The target is an antibiotic biosynthesis monooxygenase from Nannocystis, and the sequence used may cover only one domain of the protein. The binding site lies along a helical stretch near its C-terminal end, together with the neighboring loops and strands.

Target sequence: MADLDASRGRLHAVARAIRRSGASEPLAGQVSGRATLIRVMYWWQVKPGREEAFAAAWGEITRWMRAHAPGACGSLLVRSADDPHEFVGVARWTSRAAWEAYQASDPHAAELLAHTQVMRATSERSRPPAFFEEVSDLTLRGEGEQADGD

Starting binder, a 65-residue minibinder with three helices: MTKEEKRKEYRKIAVSGVVRAINLGGRDDKFDEFKKAEKNGDDETMEKIAKKYEKAKKKWLKERQ

A model of the two together, with the target as the first chain:
Amino acid sequence: MADLDASRGRLHAVARAIRRSGASEPLAGQVSGRATLIRVMYWWQVKPGREEAFAAAWGEITRWMRAHAPGACGSLLVRSADDPHEFVGVARWTSRAAWEAYQASDPHAAELLAHTQVMRATSERSRPPAFFEEVSDLTLRGEGEQADGD
Amino acid sequence: MTKEEKRKEYRKIAVSGVVRAINLGGRDDKFDEFKKAEKNGDDETMEKIAKKYEKAKKKWLKERQ
């Protein structure tokens, strides 16, 4: 069928001297428009036999950040299937600036010290964090946000 | 600032420093020495290490700019 409404075509002819901004549509992005989320990846080599202690300390720190660090959107921790002592953290942040502001701040450091010392004692080395723009996340997301709430 | 107030400030800086170092995925070999200095009342070493943590923070911030 046509295509464009004939009256829209004629309206453009009248307003042609002016770029027709009135033909612009609200974008679907305005409904969901957000800056690109960031993933920050961390690598840890954990001492043999200390993996549970490491993960527990990492979890306490991560729960604290999710609750209190502006822009923190949680994280996950995975263990390499090929090197059982290698762990990778994959954090999600609203922006790189938010992550940098958190690292530059001195928030509640005393509350995190004990867990930080466990991470120091249980891991032997890591790499600098690496940053990625989140292009897509098709994982299941809603279980904790629904009746589970908890 | 009193001696006690200075010691509290050094500890605040060092605690923040070790937490940041671990968050950034780095190693930290300064906090054990800091704790030993604190136990021994060695204010000069406490101050020296606190300044090292502050310098590391400033360097990191500059590298991100």

All structures and binding changes described here are computational predictions, not experimental observations. Each variant was built from and compared with the parent sequence, meaning the best design at that point. All mutations were in the binder.

## Variant 1: R64H

Binder Arg64, in helix 3, formed a salt bridge with target Glu100 while lying close to the like-charged target Arg96. With R64H, predicted binding was essentially unchanged, and the parent sequence was kept. The histidine only grazed those residues, so the loss of an attraction may have been offset by relief from a repulsion.

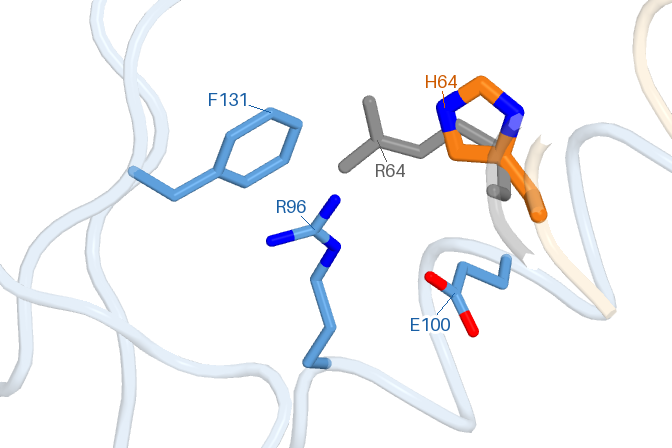
R64H near target Arg96, Glu100 and Phe131, with the old side chain in gray, the new one in orange and target residues in blue. The close-ups each come from a single predicted structure, whose polar contacts are dashed; the description keeps to bonds found in a majority of the models.

## Variant 2: R20L

In binder helix 1, Arg20 hydrogen-bonded to the backbone of target Gln103 and Ser105 and formed a salt bridge with target Asp106. R20L was predicted to bind far worse and was discarded. No reliable binding pose emerged. Leucine offers neither charge nor side-chain hydrogen bonds, which probably left this polar patch without a partner.

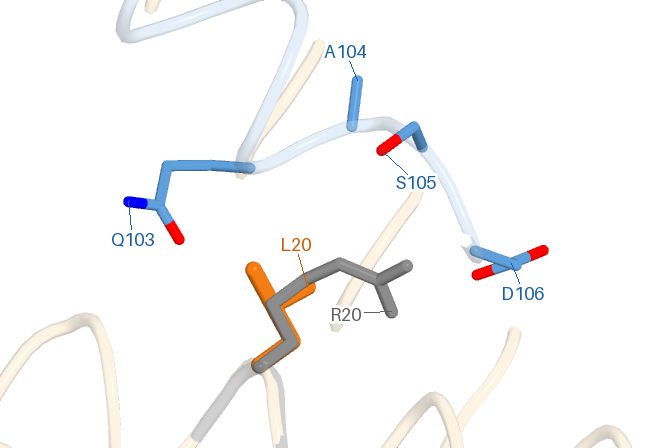
R20L, overlaid on the parent's pose, beside target Gln103, Ala104, Ser105 and Asp106.

## Variant 3: S16P/L24K/D32V

Binder Ser16 hydrogen-bonded to and rested against target Asp106, and Leu24, also in helix 1, lay against target Trp99 and Gln103. Asp32, in helix 2, paired with target Arg120. The combination S16P/L24K/D32V was computed to be highly unfavorable and was not retained. The complex could not be modelled with confidence. Proline can disrupt a helix, lysine puts charge into a nonpolar contact, and valine cannot form a salt bridge, but these possible causes could not be separated.

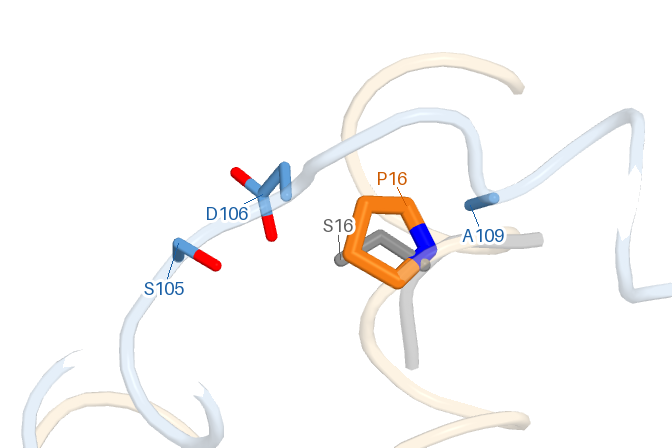
S16P, overlaid on the parent's pose, near target Ser105, Asp106 and Ala109.

## Variant 4: S16A

S16A removed the hydroxyl through which binder Ser16 hydrogen-bonded to target Asp106. The modelled interaction got stronger, and this variant became the parent sequence. Ala16 still sat against Asp106. Binder Lys12 and Val15 gained contact with target His108, while binder Leu61 lost contact with target Ala104. The hydrogen bond was evidently dispensable, and alanine, which is small and favors helices, may have helped helix 1 settle against the target.

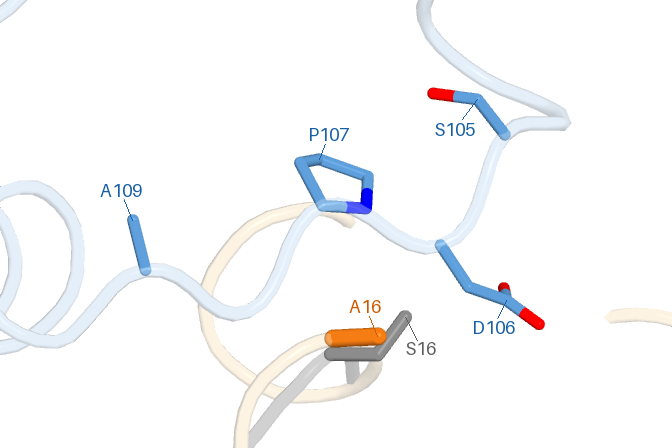
S16A beside target Ser105, Asp106, Pro107 and Ala109.

## Variant 5: V18I

Val18, in binder helix 1, only just reached target Leu113, Thr116 and Arg120. Lengthening it with V18I made no appreciable difference to predicted binding, so the parent sequence stood. Ile18 did pack against Arg120, but one extra carbon apparently filled too little of the gap to matter.

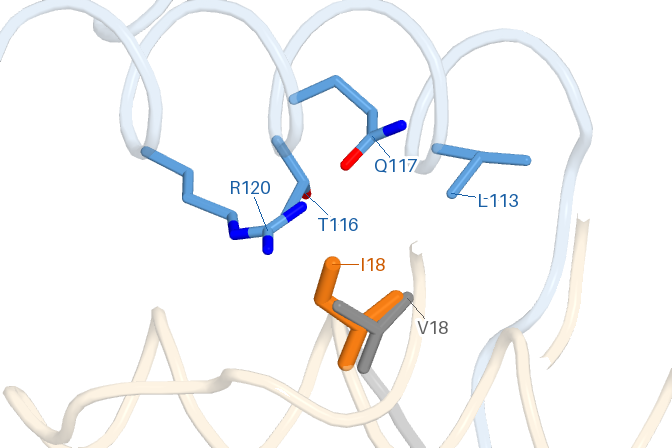
V18I facing target Leu113, Thr116, Gln117 and Arg120.

## Variant 6: V18F

V18F placed an aromatic ring at the same position, where binder Val18 skimmed target Leu113, Thr116 and Arg120. Predicted binding was much stronger, and the mutation was carried forward alongside S16A. Phe18 packed against all of these residues and target Gln117, which binder Phe31 no longer contacted. The broad ring probably filled space that valine and isoleucine had left open, covering the leucine and the nonpolar portions of its polar neighbors.

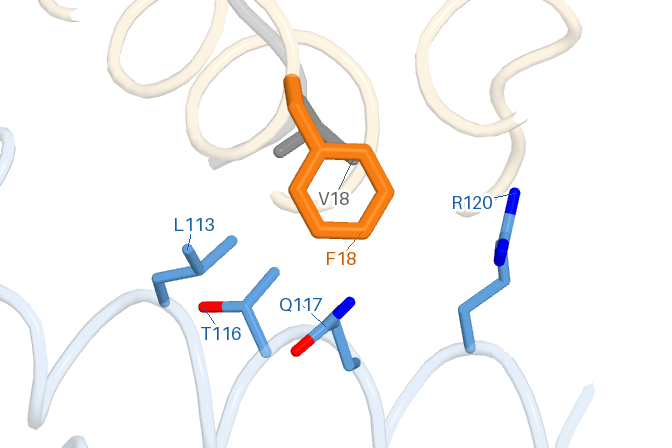
V18F with target Leu113, Thr116, Gln117 and Arg120.

## Variant 7: I22F

One helical turn along, binder Ile22 lay against target Thr116 and Arg120, and its backbone hydrogen-bonded to target Arg125. I22F was predicted to be harmless but no help, and it was not adopted. Phe22 kept those interactions and added packing with target Met119 and Arg125. However, binder Val19 lost contact with target Leu112, and binder Arg27 came near the like-charged target Arg120. These changes may have cancelled the benefit of the larger ring.

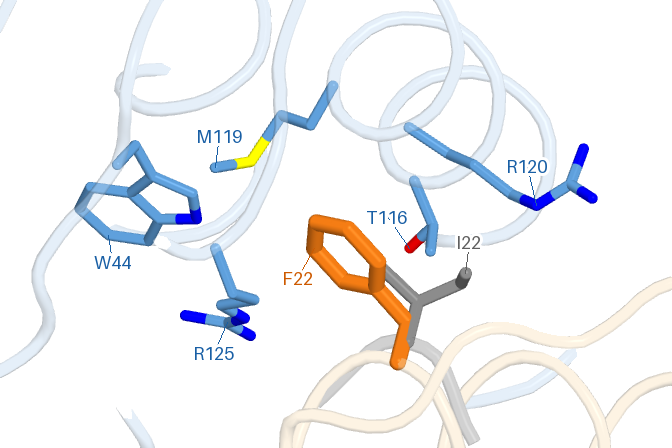
I22F among target Trp44, Thr116, Met119, Arg120 and Arg125.

## Variant 8: L24F

L24F enlarged binder Leu24, which rested on target Trp99 and Gln103. The modelled interaction got much weaker, and leucine was retained. Phe24 left Trp99 and lay against target Met65, Tyr102 and Gln103, and the binder shifted. Binder Leu61 regained target Ala104, but the contacts with target His108 and the hydrogen bond from binder Asn23 to target Gln103 disappeared. The ring seemingly could not fit where leucine had, and accommodating it disturbed the wider interface.

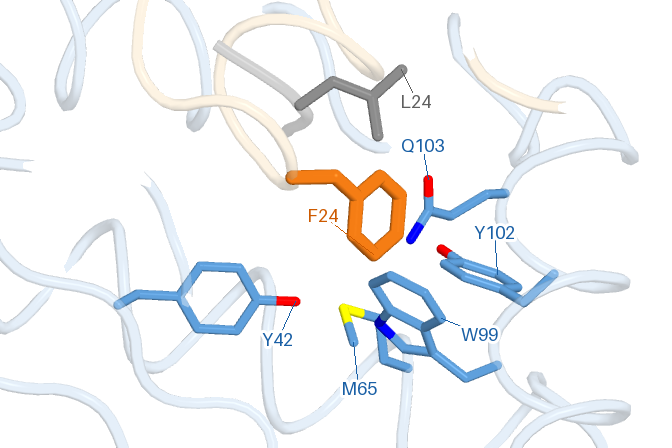
L24F near target Tyr42, Met65, Trp99, Tyr102 and Gln103.

## Variant 9: R20H

In the parent sequence, binder Arg20 hydrogen-bonded to the backbone of target Gln103 and paired with target Asp106. R20H was predicted to bind worse and was set aside. His20 preserved the backbone hydrogen bond and packed against Gln103, but the salt bridge was gone. Helix 1 also traded contacts with target His108 and Leu112 for contacts with Ala109. Being shorter and mostly uncharged, histidine appeared to supply only part of what arginine did.

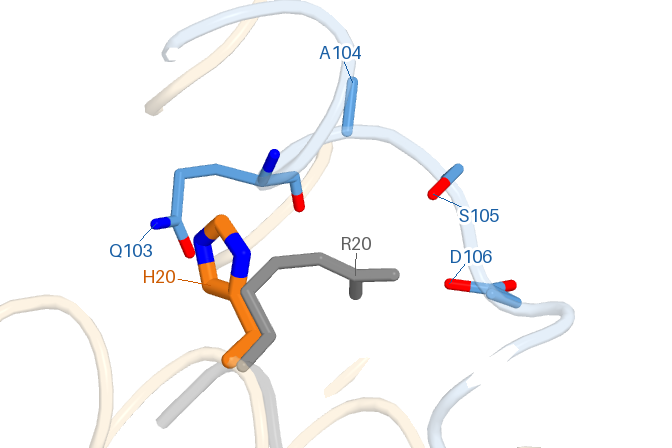
R20H beside target Gln103, Ala104, Ser105 and Asp106.

## Variant 10: F18M

F18M put a flexible nonpolar chain in place of binder Phe18, which covered target Leu113, Thr116, Gln117 and Arg120. Predicted binding was far weaker, so phenylalanine stayed. Met18 contacted only Thr116. A new salt bridge between binder Arg27 and target Glu124 did not compensate, nor did the return of binder Phe31 to Gln117. Together with the valine and isoleucine results, this suggested that the position needed a broad, rigid surface as well as hydrophobicity.

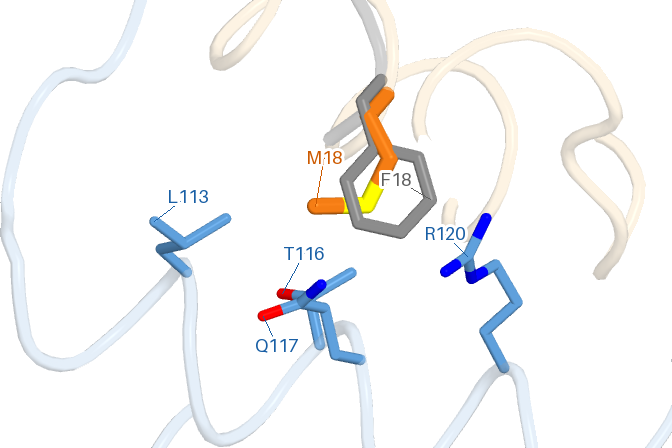
F18M facing target Leu113, Thr116, Gln117 and Arg120.

## Variant 11: R20E

R20E reversed the charge of binder Arg20, the partner of target Asp106 and the Gln103 backbone. The change was computed to be strongly unfavorable and was dropped. The binder could no longer be placed with confidence. Glutamate would be expected to repel Asp106, and its carboxylate cannot donate a hydrogen bond to a backbone carbonyl.

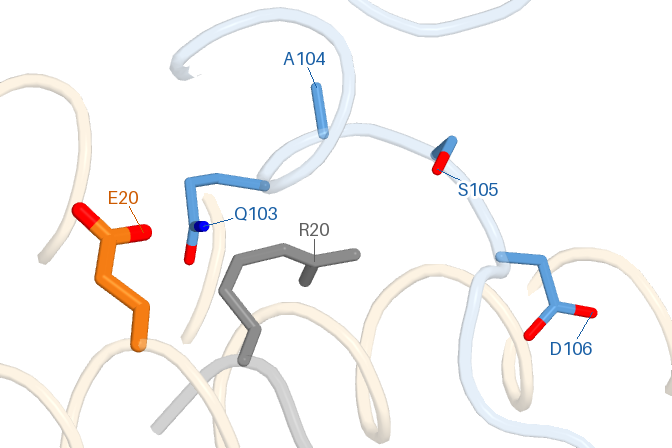
R20E with target Gln103, Ala104, Ser105 and Asp106.

## Variant 12: R20N/N23Q/D28R

This variant changed binder Arg20, with its links to target Gln103 and Asp106, and Asn23, which hydrogen-bonded to Gln103 and, through its backbone, to target Arg125. It also changed Asp28, a loop residue in marginal contact with target Arg120. The modelled interaction got far weaker with R20N/N23Q/D28R, and the parent sequence was kept.

Asn20 held the Gln103 backbone but made no salt bridge. Gln23 lost the hydrogen bonds of Asn23 and only brushed the target, and Arg28 found no lasting partner. Helix 1 also left target His108 for Ala109. The missing salt bridge fitted the other results at position 20, although no single mutation could be blamed.

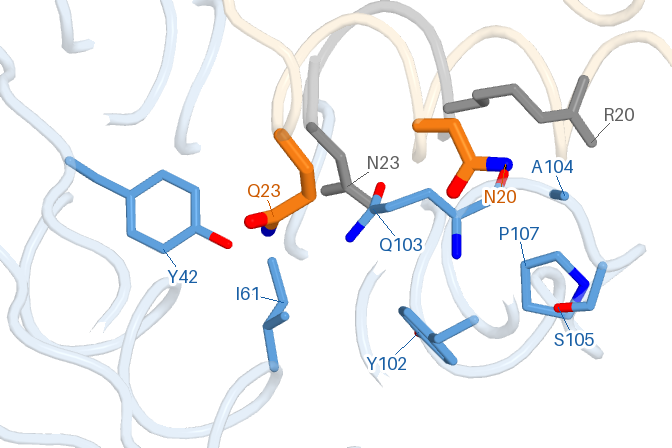
R20N and N23Q near target Tyr42, Ile61, Tyr102, Gln103, Ala104, Ser105 and Pro107.

## Variant 13: R64H

R64H was tested again, now in the S16A/V18F background, where binder Arg64 packed against target Glu100 and formed a salt bridge with it. Predicted binding stayed about the same, and arginine was kept. His64 scarcely reached Glu100. Contacts with target His108 and Leu112 also loosened, and binder Lys57 lost its hydrogen bond to the target Ala104 backbone. The repeated tolerance suggested that this salt bridge, at the binder's C-terminal end, contributed little.

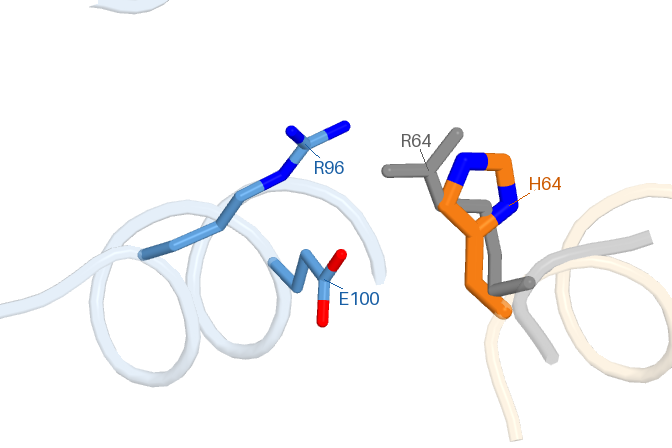
R64H beside target Arg96 and Glu100.

## Variant 14: K12H/V15N/L24Y

In binder helix 1, Lys12 contacted target His108, Val15 contacted target His108 and Leu113, and Leu24 contacted target Trp99 and Gln103. K12H/V15N/L24Y was predicted to be harmful and was not carried forward.

His12 and Asn15 made only glancing contacts. Tyr24 left Trp99 for target Tyr42, Met65, Tyr102 and Gln103, hydrogen-bonding to Tyr102. The binder shifted: its Asn23 switched hydrogen-bond partners from target Gln103 to Thr116, and its Trp60 and Arg64 lost their hold on target Glu100. The displacement resembled that with L24F, again suggesting a poor fit for a ring, but the lost packing at positions 12 and 15 may also have contributed.

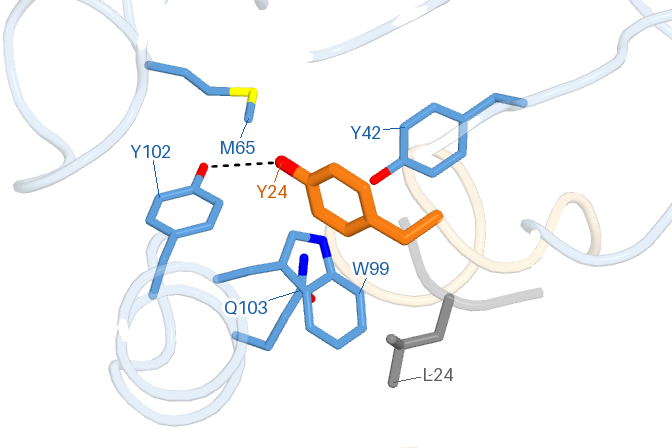
L24Y among target Tyr42, Met65, Trp99, Tyr102 and Gln103.

## Variant 15: F31G

F31G removed the side chain of Phe31, in binder helix 2, which lay against target Leu113. Predicted binding hardly changed, and the parent sequence remained. Gly31 made no persistent contact, and helix 1 lost contacts with target His108 and Leu112. Binder Phe18 already covered Leu113, which may have made the second ring largely redundant at the interface.

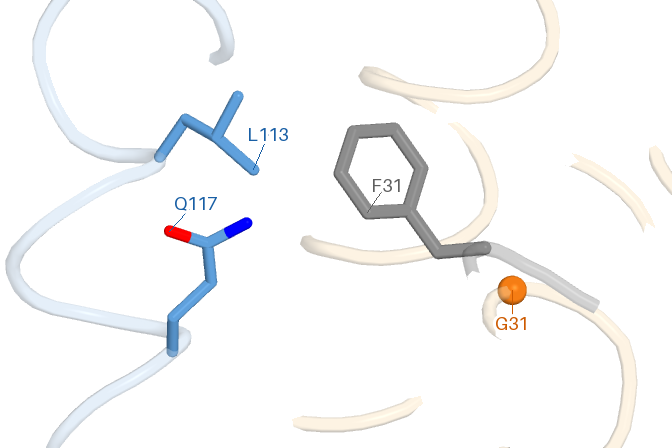
F31G near target Leu113 and Gln117.

## Variant 16: I22F/R27F/K48R

Binder Ile22 packed against target Thr116 and Arg120, with a backbone hydrogen bond to target Arg125. Neither Arg27, in the loop after helix 1, nor Lys48, in helix 3, had a stable target contact. I22F/R27F/K48R was predicted to bind better, and all three mutations were adopted.

Phe22 added target Met119 to its packing but lost the backbone hydrogen bond. Phe27 lay against target Arg120, Ser123, Glu124, Arg125 and Ser126, while Arg48 stayed out of contact. Helix 1 exchanged contacts with target His108 and Leu112 for more packing on Ala109 and Leu113. Because I22F alone had been neutral, R27F was the likeliest contributor: it covered new surface and removed the charge that had approached Arg120 in variant 7. It was not tested alone, however, and the two rings may have worked together.

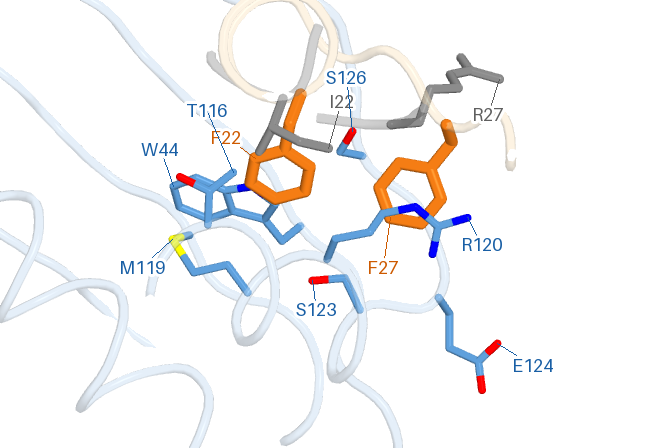
I22F and R27F, with the old binder overlaid on the new pose, near target Trp44, Thr116, Met119, Arg120, Ser123, Glu124 and Ser126.

## Final design and target preferences

The best design overall carried S16A/V18F/I22F/R27F/K48R. It was predicted to bind far better than the starting binder, with a confidently modelled interface.

Final sequence: MTKEEKRKEYRKIAVAGFVRAFNLGGFDDKFDEFKKAEKNGDDETMERIAKKYEKAKKKWLKERQ

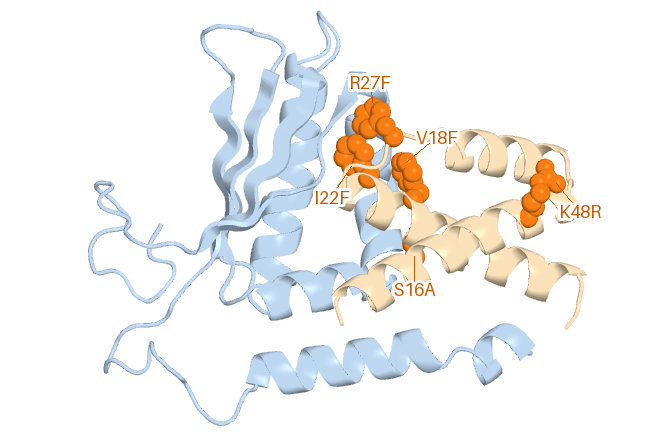
The final complex, with the target in pale blue, the binder in pale orange and side chains that differ from the start as orange spheres.

The predictions favored an interface carried mainly by binder helix 1 and the loop after it. The clearest requirements were phenylalanine at position 18, covering target Leu113, Thr116, Gln117 and Arg120, and arginine at position 20, engaging target Asp106 and the Gln103 backbone. Alanine was preferred to serine at position 16, and leucine suited position 24 beside target Trp99. Phenylalanines at 22 and 27 extended the packing from target Thr116 to Ser126, although their benefit was seen only in combination.

In the final model, binder Val15 and Val19 covered target Ala109 and Leu113, Asn23 hydrogen-bonded to target Gln103, and Asp29 paired with target Arg120. From helix 3, Lys57 paired with target Asp106 and Trp60 lay across target Glu100, Gln103 and Ala104. None of these was tested individually, whereas Phe31 and Arg64 could each be replaced at little predicted cost.

The predictions argued against neutral or acidic residues at position 20, smaller or more flexible side chains at 18, and aromatic rings at 24. Added bulk was favored where it filled open space without displacing the binder.